Side-chain edits in an antibody Fv modelled against a Balneolales 8-oxo-dGTP diphosphatase

The starting design is an antibody Fv that sits across helix, strand and loop residues of 8-oxo-dGTP diphosphatase from Balneolales, with both VH and VL reaching the target's C-terminal segment. All structures and binding effects described here are computed, and none is measured.

Target sequence: MKRLVDVYPYRREQDEVKFLVFKRAADVQYAHQWRMVGGKVNAQETYFEAALRELKEETGLSPDLFWTIPSVNQFYDFKSDSILQIPAFGAEVNKESPITLNHEHVTWKWISQEGIDTYIQWPEQKRLMNQLAHILTSKQILEEWIIEF

Starting design: VH: EVQLQESGPSLVKPSQTLSLTCSVTGDDVSKFQWSWIRKFPGNKLEYMGYIDLDGDTDYHPSLKSRISITRDTSKNQYYLQLNSVTTEDTATYYCASRAQSVWGAGTTVTVSS VL: DIVLTQSPATLSVTPGDSVSLSCRASQSVSELLHWYQQKSHESPRLLIKYTKFSVSGIPSRFSGSGSGTDFTLSINSVETEDFGMYFCQQSSQQPRTFGGGTKLEIK

Predicted complex (target, then binder):
């Protein structure tokens, strides 16, 4: 069974959530698309360990607040004839933290919640980003969702 | 139960290197973030830095040129080195886990000739 | 660096009193504000994480509130074991910083 994670790096400016999104390189899957962080879970890893590793490998970042969004990215993948259920994680990072991209991404951008529809193409990713923003701006995060590492 | 214990000298001369060890029991040093924090005379606390799960470090900018945090996963220990100390480095030094909020008992280090 | 200003510096109370300790940040730290207790001859102990979540084993008389720049630690009905130093700490920006502390002492 293929195990994947999605990580949504963000920051907060007062009562607004800004997302960090990354433009894919020309020679990788989803080339030229703007996306969040994601990747495969290795053997001997839990989902959240993989999420932290993928965030660090792709961006150089370690989050100050790390939590599970209480929903999953779910879709049918016809190539594998399977329904994928991909855990989604919120990762609050500092605007001043240096970003070091790996080979998969060519640049990065901070976008507002209003910019989601302009940059993000996948409906489930849009839904999860909006849910993340809603939870934070309404101050509804539950302790059970916070991951301490 | 996770426990942390600092060890090292209680007296270091100016210009020397301060070296401290934190021994971790009850958890795996490779699985969590581990920090060094110090408390100056007068009750001021300073977050010195941490070592991440992958061995990378993040240091307080004012210490960056002379601090080193390392680990030895086979001994389940992590370490603080602070080069070129002065009397202003006199403090109680604590090791602490970020994820479990566990602190060692602290070790007082005096920098004096 | 984010400066955390704690007030009052010293708070003298009688056991049974209810008190509030203030922590003000020089800029917003969202909810990434934590409270520690340090009693005489002990290491710091985390009481409240992320503004309002009590750490397991902390008495229910301790609670936290606030957001952004203004935060409060409340102790309902102070007990003799509560006397000591209280520090706030932010983890929103590097470097992580602590407040100067509030000493809770017997009147």
């Amino acid at each position: 069974m293929k195990r994947l994670v999605d990580v949504y790096p963000y920051r907060r400016e007062q009562d607004e959530v800004k997302f960090l999104v990354f433009k894919r390189a020309a020679d990788v899957q989803y080339a030229h698309q703007w996306r969040m962080v994601g990747g495969k879970v290795n053997a001997q890893e839990t989902y959240f360990e993989a999420a932290l590793r993928e965030l660090k490998e792709e961006t150089g970042l370690s989050p100050d607040l790390f939590w599970t969004i209480p929903s999953v990215n779910q879709f049918y993948d016809f190539k594998s004839d399977s329904i994928l259920q991909i855990p989604a994680f919120g990762a609050e990072v500092n605007k001043e933290s240096p970003i070091t991209l790996n080979h998969e991404h060519v640049t990065w951008k901070w976008i507002s919640q209003e910019g989601i529809d302009t940059y993000i193409q996948w409906p489930e990713q849009k839904r999860l980003m909006n849910q993340l923003a809603h939870i934070l701006t309404s101050k509804q995060i539950l302790e059970e969702w916070i991951i301490e590492f | 139960e996770v426990q942390l214990q600092e060890s090292g000298p209680s007296l270091v001369k100016p210009s020397q290197t301060l070296s401290l060890t934190c021994s971790v029991t009850g958890d795996d040093v490779s699985k969590f973030q581990w920090s060094w924090i110090r408390k100056f005379p007068g009750n001021k606390l300073e977050y010195m830095g941490y070592i991440d799960l992958d061995g990378d470090t993040d240091y307080h900018p004012s210490l960056k040129s002379r601090i080193s945090i390392t680990r030895d996963t086979s001994k389940n220990q992590y370490y603080l080195q602070l080069n070129s100390v002065t009397t202003e480095d006199t403090a109680t030094y604590y090791c602490a886990s970020r994820a479990q909020s566990v602190w060692g008992a602290g070790t007082t280090v005096t920098v004096s000739s | 660096d984010i400066v955390l200003t704690q007030s009052p510096a010293t708070l003298s109370v009688t056991p049974g009193d209810s008190v509030s300790l203030s922590c003000r940040a020089s800029q917003s730290v969202s909810e990434l504000l934590h409270w520690y207790q340090q009693k005489s001859h002990e290491s710091p102990r985390l009481l409240i994480k992320y503004t309002k979540f009590s750490v397991s084993g902390i008495p229910s008389r301790f609670s936290g509130s606030g957001s952004g720049t203004d935060f409060t630690l409340s102790i309902n009905s102070v007990e003799t074991e509560d006397f000591g130093m209280y520090f706030c700490q932010q983890s929103s920006q590097q470097p992580r910083t602590f407040g100067g502390g509030t000493k809770l002492e017997i009147k």

Numbering is sequential along each chain. VH Asp52, Asp54 and Asp56 form salt bridges with target Lys56, while VH Phe32, Gln33, Arg98 and Ala99 gather around target Phe149. VL Leu32, Tyr50 and Phe53 cover target Leu65 and Ile146 between them. VL Glu31 pairs with target Arg12, and VL Lys49 with target Glu143 and Glu148. Each mutant is built from and compared with the template, meaning the best design so far.

The mutant changing VH threonine 57 to alanine is favored by the calculation and becomes the template. Neither residue at this CDR-H2 position makes a lasting contact with the target, so direct contacts do not explain the gain.

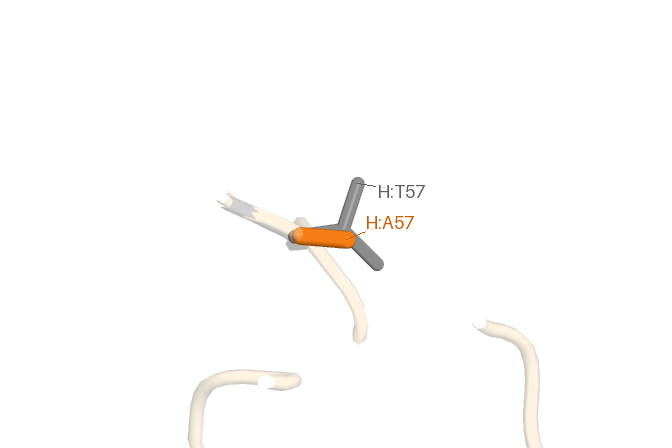
VH threonine 57 to alanine, with no target residue near enough to draw; close-ups show the old side chain in gray, the new in orange and target residues in blue. Only one of the repeated predictions is pictured each time, with dashes for its possible hydrogen bonds; the description keeps to bonds found in a majority of the models.

Changing VL serine 30 to leucine is disfavored. In CDR-L1, the serine only grazes target Arg12, whereas leucine rests against it. The added contact brings no predicted benefit, perhaps because a hydrophobic group is a poor partner for this charged patch.

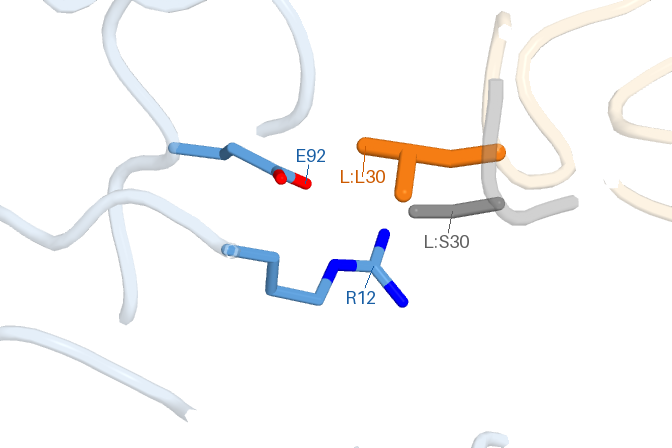
VL serine 30 to leucine, beside target Arg12 and Glu92.

VL leucine 32 to isoleucine is also disfavored. This CDR-L1 leucine lies against target Leu65, and isoleucine keeps that contact while reaching target Glu92. Since the two are similarly hydrophobic, the cost may come from shape, as isoleucine branches closer to the backbone.

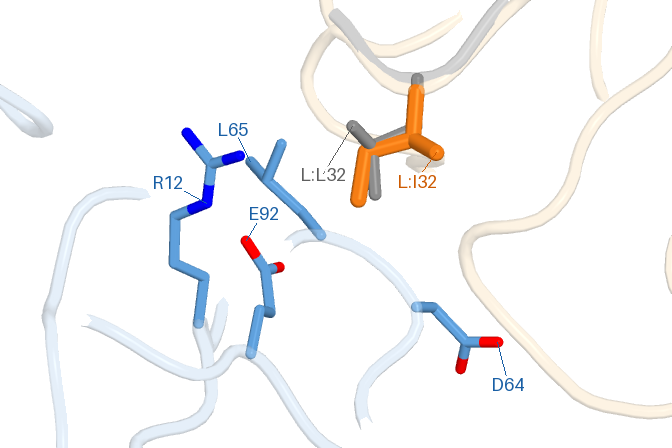
VL leucine 32 to isoleucine, among target Arg12, Asp64, Leu65 and Glu92.

With VL serine 91 changed to arginine, the calculation is essentially indifferent, and the template keeps serine. Both residues only brush target Asp64 from CDR-L3. The new positive charge forms no salt bridge with that acid.

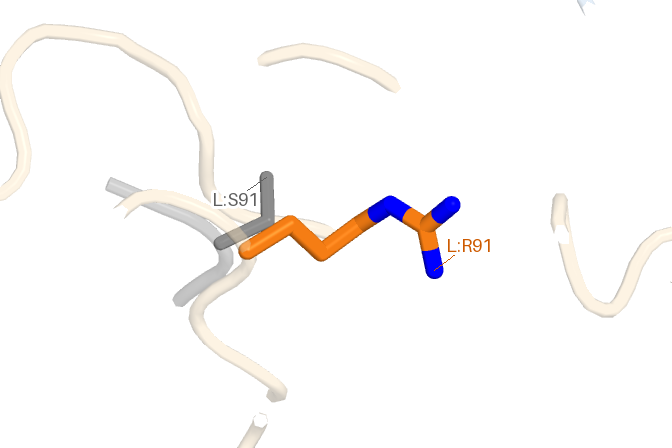
VL serine 91 to arginine, with no target residue near enough to draw.

VL serine 91 to phenylalanine is strongly disfavored. Contact with target Asp64 stays marginal, and VH Arg98 gains a hydrogen bond to target Ser62. These contacts do not account for the penalty, although a rigid ring may be harder to accommodate than small serine or flexible arginine.

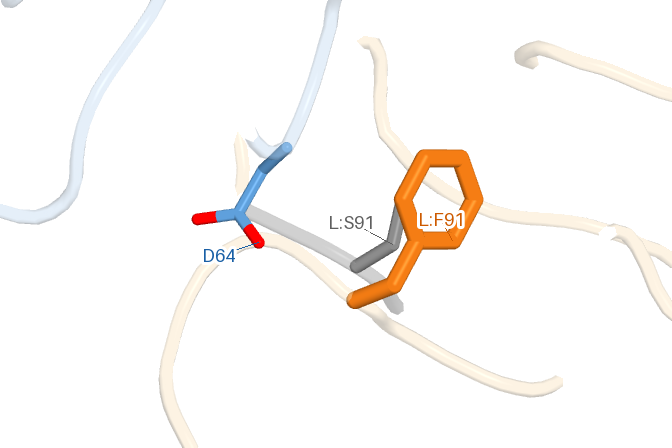
VL serine 91 to phenylalanine, near target Asp64.

The mutant carrying VH glutamine 33 to isoleucine is strongly disfavored. From CDR-H1, glutamine hydrogen bonds to target Ser62 and lies against target Phe149. With isoleucine, the Fv cannot be placed reliably on the target. The loss of a side chain able to hydrogen bond is a plausible cause.

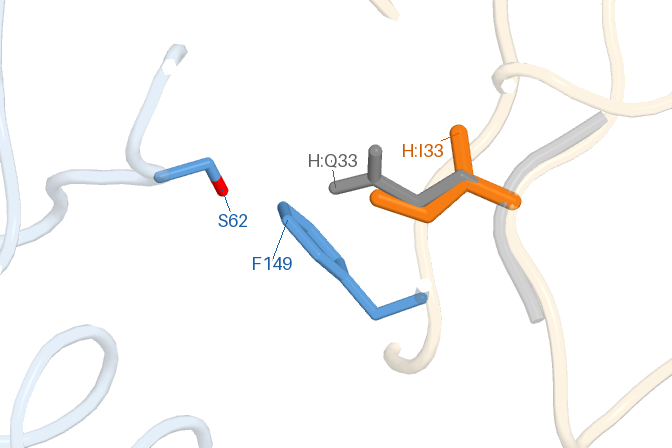
VH glutamine 33 to isoleucine, with target Ser62 and Phe149.

Together, VL serine 30 to glutamine and VL lysine 49 to glycine are strongly disfavored. In the template, the serine hardly meets target Arg12, while the lysine, a framework residue, forms a salt bridge with target Glu143. The mutant has no dependable binding geometry. Removing the charge pair may matter, but the effects of the edits cannot be separated.

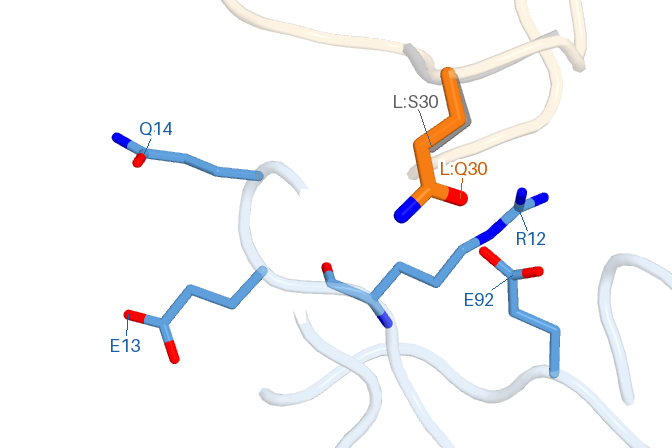
VL serine 30 to glutamine, overlaid on the template's pose near target Arg12, Glu13, Gln14 and Glu92.

Changing VH phenylalanine 32 to methionine is disfavored by the calculation. Either residue contacts target Phe149 from CDR-H1. Elsewhere, VH Asp54 loses its salt bridge to target Lys56, while VH Leu53 meets target Leu52 and hydrogen bonds form to target Ser62 and Asn94. An aromatic ring may suit target Phe149 better than a flexible chain does.

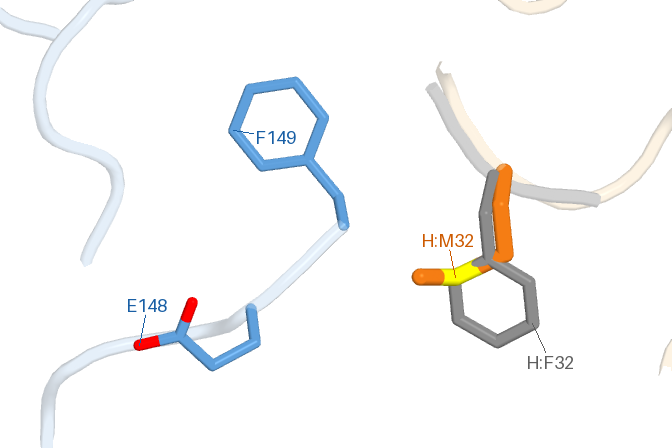
VH phenylalanine 32 to methionine, beside target Glu148 and Phe149.

VL serine 30 to glycine is strongly disfavored. The faint contact with target Arg12 disappears, although VL Ser92 and Gln93 gain contacts with target Asn94. So large a penalty is not evident from these changes; glycine might make CDR-L1 too flexible.

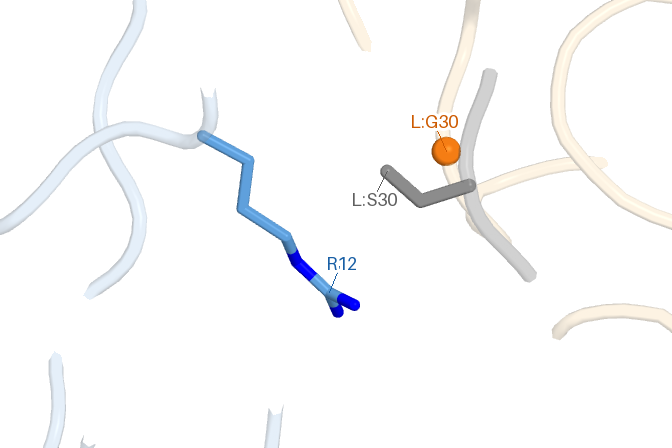
VL serine 30 to glycine, near target Arg12.

When VL phenylalanine 53 is changed to arginine, the calculation strongly disfavors the result. The CDR-L2 ring lies across target Leu142, Glu143 and Ile146, and the mutant yields no trustworthy placement. Arginine could in principle pair with the glutamate, but it appears to be a poor substitute on this partly hydrophobic surface.

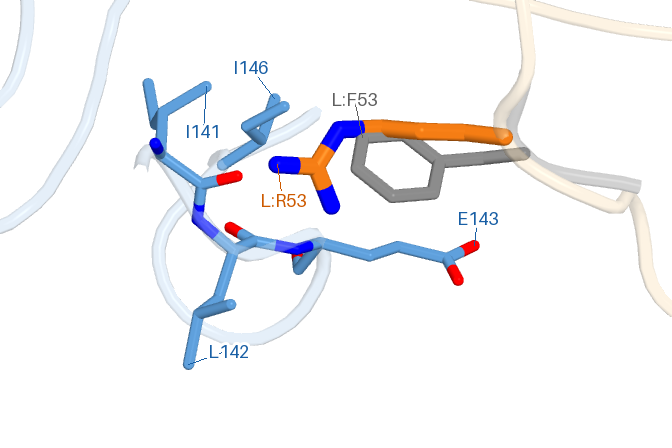
VL phenylalanine 53 to arginine, overlaid on the template's pose beside target Ile141, Leu142, Glu143 and Ile146.

VH arginine 98 to tyrosine is strongly disfavored. In the template, this CDR-H3 arginine forms a salt bridge with target Asp64; tyrosine instead leans on target Phe149. The bridge from VH Asp54 to target Lys56 also goes, while contacts with target Leu52 and Asn94 appear. The new contacts seem unable to make up for the lost charge pairing.

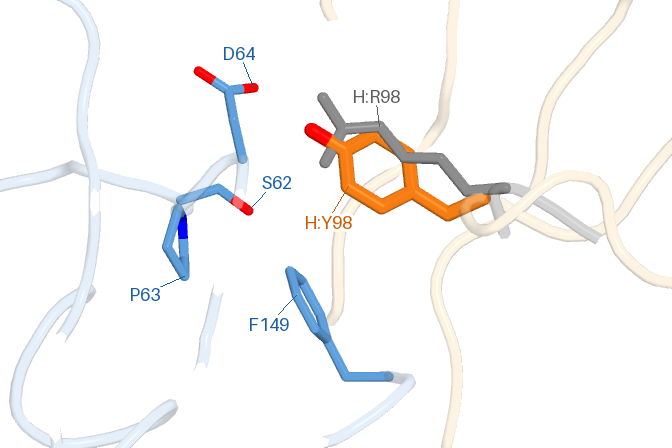
VH arginine 98 to tyrosine, among target Ser62, Pro63, Asp64 and Phe149.

The mutant combining VH glutamine 33 to glutamate with VL tyrosine 50 to arginine is strongly disfavored. The glutamine engages target Ser62 and Phe149, and the CDR-L2 tyrosine covers target Leu65 and Ile146 while hydrogen bonding to target Glu148. The mutant's position on the target is uncertain. Both edits bring charge next to hydrophobic residues, and either could be responsible.

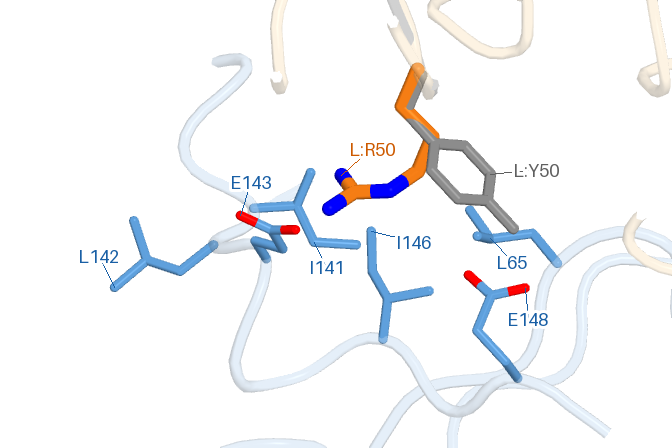
VL tyrosine 50 to arginine, overlaid on the template's pose near target Leu65, Glu143, Ile146 and Glu148.

VL phenylalanine 53 to proline is strongly disfavored by the calculation. The ring that covers target Leu142, Glu143 and Ile146 is removed, and no reliable complex emerges. Proline may distort the loop, but the similar result with arginine suggests that the aromatic surface itself matters.

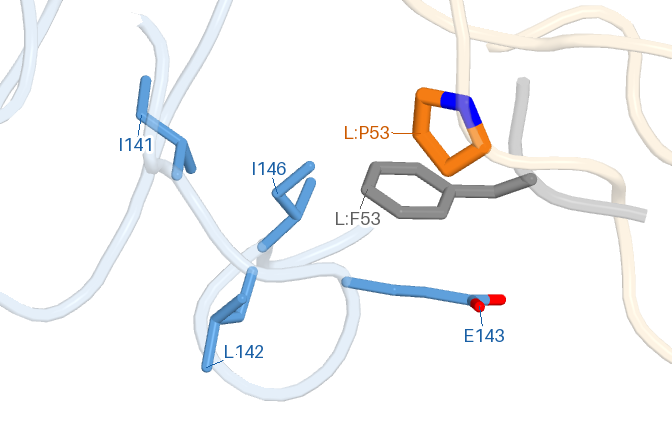
VL phenylalanine 53 to proline, with target Ile141, Leu142, Glu143 and Ile146.

Together, VH aspartate 54 to threonine and VL serine 92 to arginine are favored, and both enter the template. In CDR-H2, threonine trades a salt bridge with target Lys56 for simple packing against it. In CDR-L3, where serine only skims target Asp64 and Asn94, arginine forms a salt bridge with target Glu92. VH Lys31, Phe32 and Leu53 also gain contacts with target Glu49, Phe48 and Leu52, respectively. The new charge pair and broader coverage of this helix may both help, but neither edit can be credited alone.

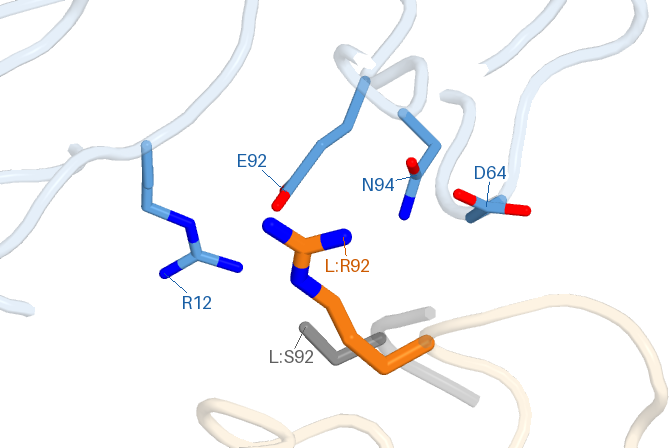
VL serine 92 to arginine, among target Arg12, Asp64, Glu92 and Asn94.

Changing VH aspartate 52 to lysine is strongly disfavored. A CDR-H2 salt bridge with target Lys56 gives way to positive charges lying close together, making repulsion the likely cause. VH Lys31 also loses its salt bridge with target Glu49 and its hydrogen bond to the backbone of target Gln44.

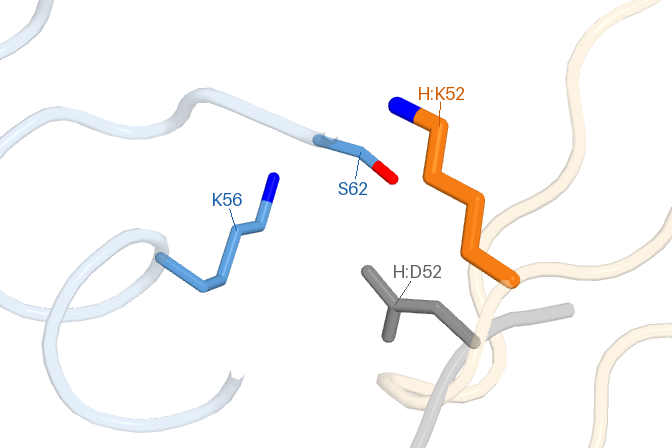
VH aspartate 52 to lysine, beside target Lys56 and Ser62.

The mutant with VL serine 30 changed to arginine and VL phenylalanine 53 to leucine is strongly disfavored. Unlike the serine, the arginine presses against target Arg12 and hydrogen bonds to its backbone, but this brings like charges together. Leucine keeps the ring's contact with target Glu143 and loses that with target Ile146. The bridge between VL Arg92 and target Glu92 also breaks. Repulsion and reduced packing may each contribute.

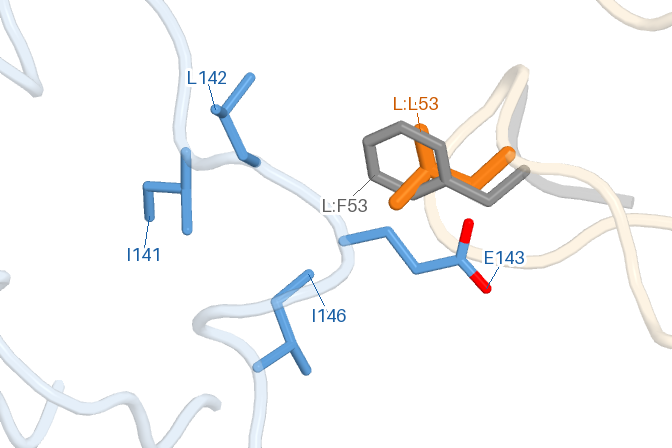
VL phenylalanine 53 to leucine, with target Ile141, Leu142, Glu143 and Ile146.

VH leucine 53 to phenylalanine is favored by the calculation and is kept. From CDR-H2, leucine touches target Leu52, whereas phenylalanine spans target Leu52 and Arg53. The broader ring plausibly covers the helix better, even though VH Lys31 loses its hydrogen bond to the backbone of target Gln44 and VH Asp56 its packing against target Lys56.

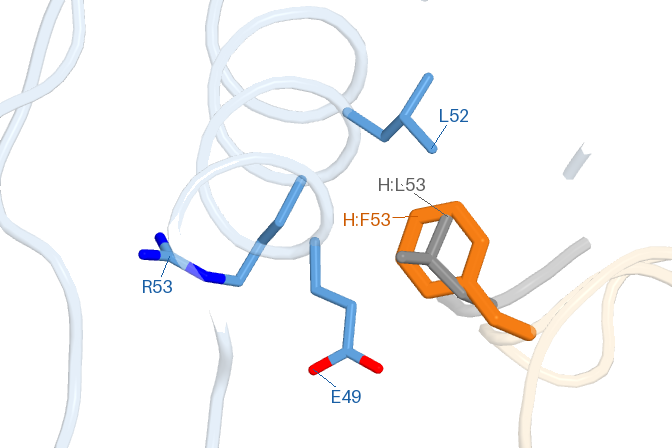
VH leucine 53 to phenylalanine, beside target Glu49, Leu52 and Arg53.

This last mutant is the best design overall. It carries VH threonine 57 to alanine, VH aspartate 54 to threonine, VL serine 92 to arginine and VH leucine 53 to phenylalanine. The calculation strongly favors it over the starting design and predicts its interface with confidence.

Final design: VH: EVQLQESGPSLVKPSQTLSLTCSVTGDDVSKFQWSWIRKFPGNKLEYMGYIDFTGDADYHPSLKSRISITRDTSKNQYYLQLNSVTTEDTATYYCASRAQSVWGAGTTVTVSS VL: DIVLTQSPATLSVTPGDSVSLSCRASQSVSELLHWYQQKSHESPRLLIKYTKFSVSGIPSRFSGSGSGTDFTLSINSVETEDFGMYFCQQSRQQPRTFGGGTKLEIK

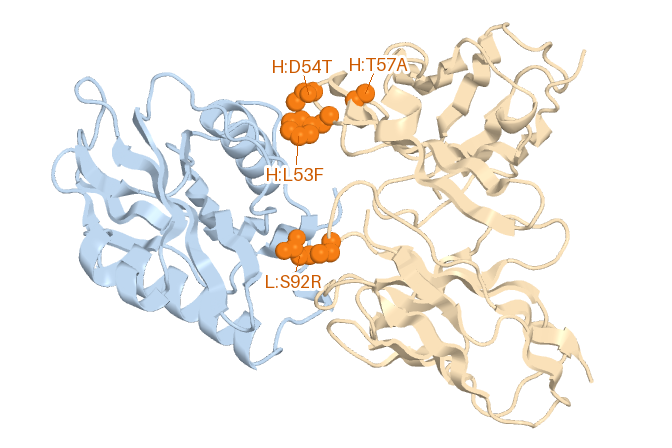
The final complex, with the target in pale blue, the binder in pale orange and side chains that differ from the start as orange spheres.

Against this target, the predictions favor aromatic packing flanked by complementary charges. VH Phe32 covers target Phe48 and Phe149, VH Phe53 covers target Leu52 and Arg53, and VL Tyr50 and Phe53 cover the surface formed by target Leu65, Leu142, Glu143 and Ile146. In the final model, acids at VH 52 and 56 face target Lys56, and one at VL 31 faces target Arg12. Basic residues pair with the target's glutamates: VH Lys31 with Glu49, VL Lys49 with Glu143 and Glu148, and VL Arg92 with Glu92, the last tested only alongside VH Thr54.

The predictions also favor keeping glutamine at VH 33 and arginine at VH 98, both of which finish against target Phe149, along with leucine at VL 32 and serine at VL 30. They disfavor a positive charge at VH 52, phenylalanine at VL 91, and the non-aromatic replacements tried at VH 32 and VL 53.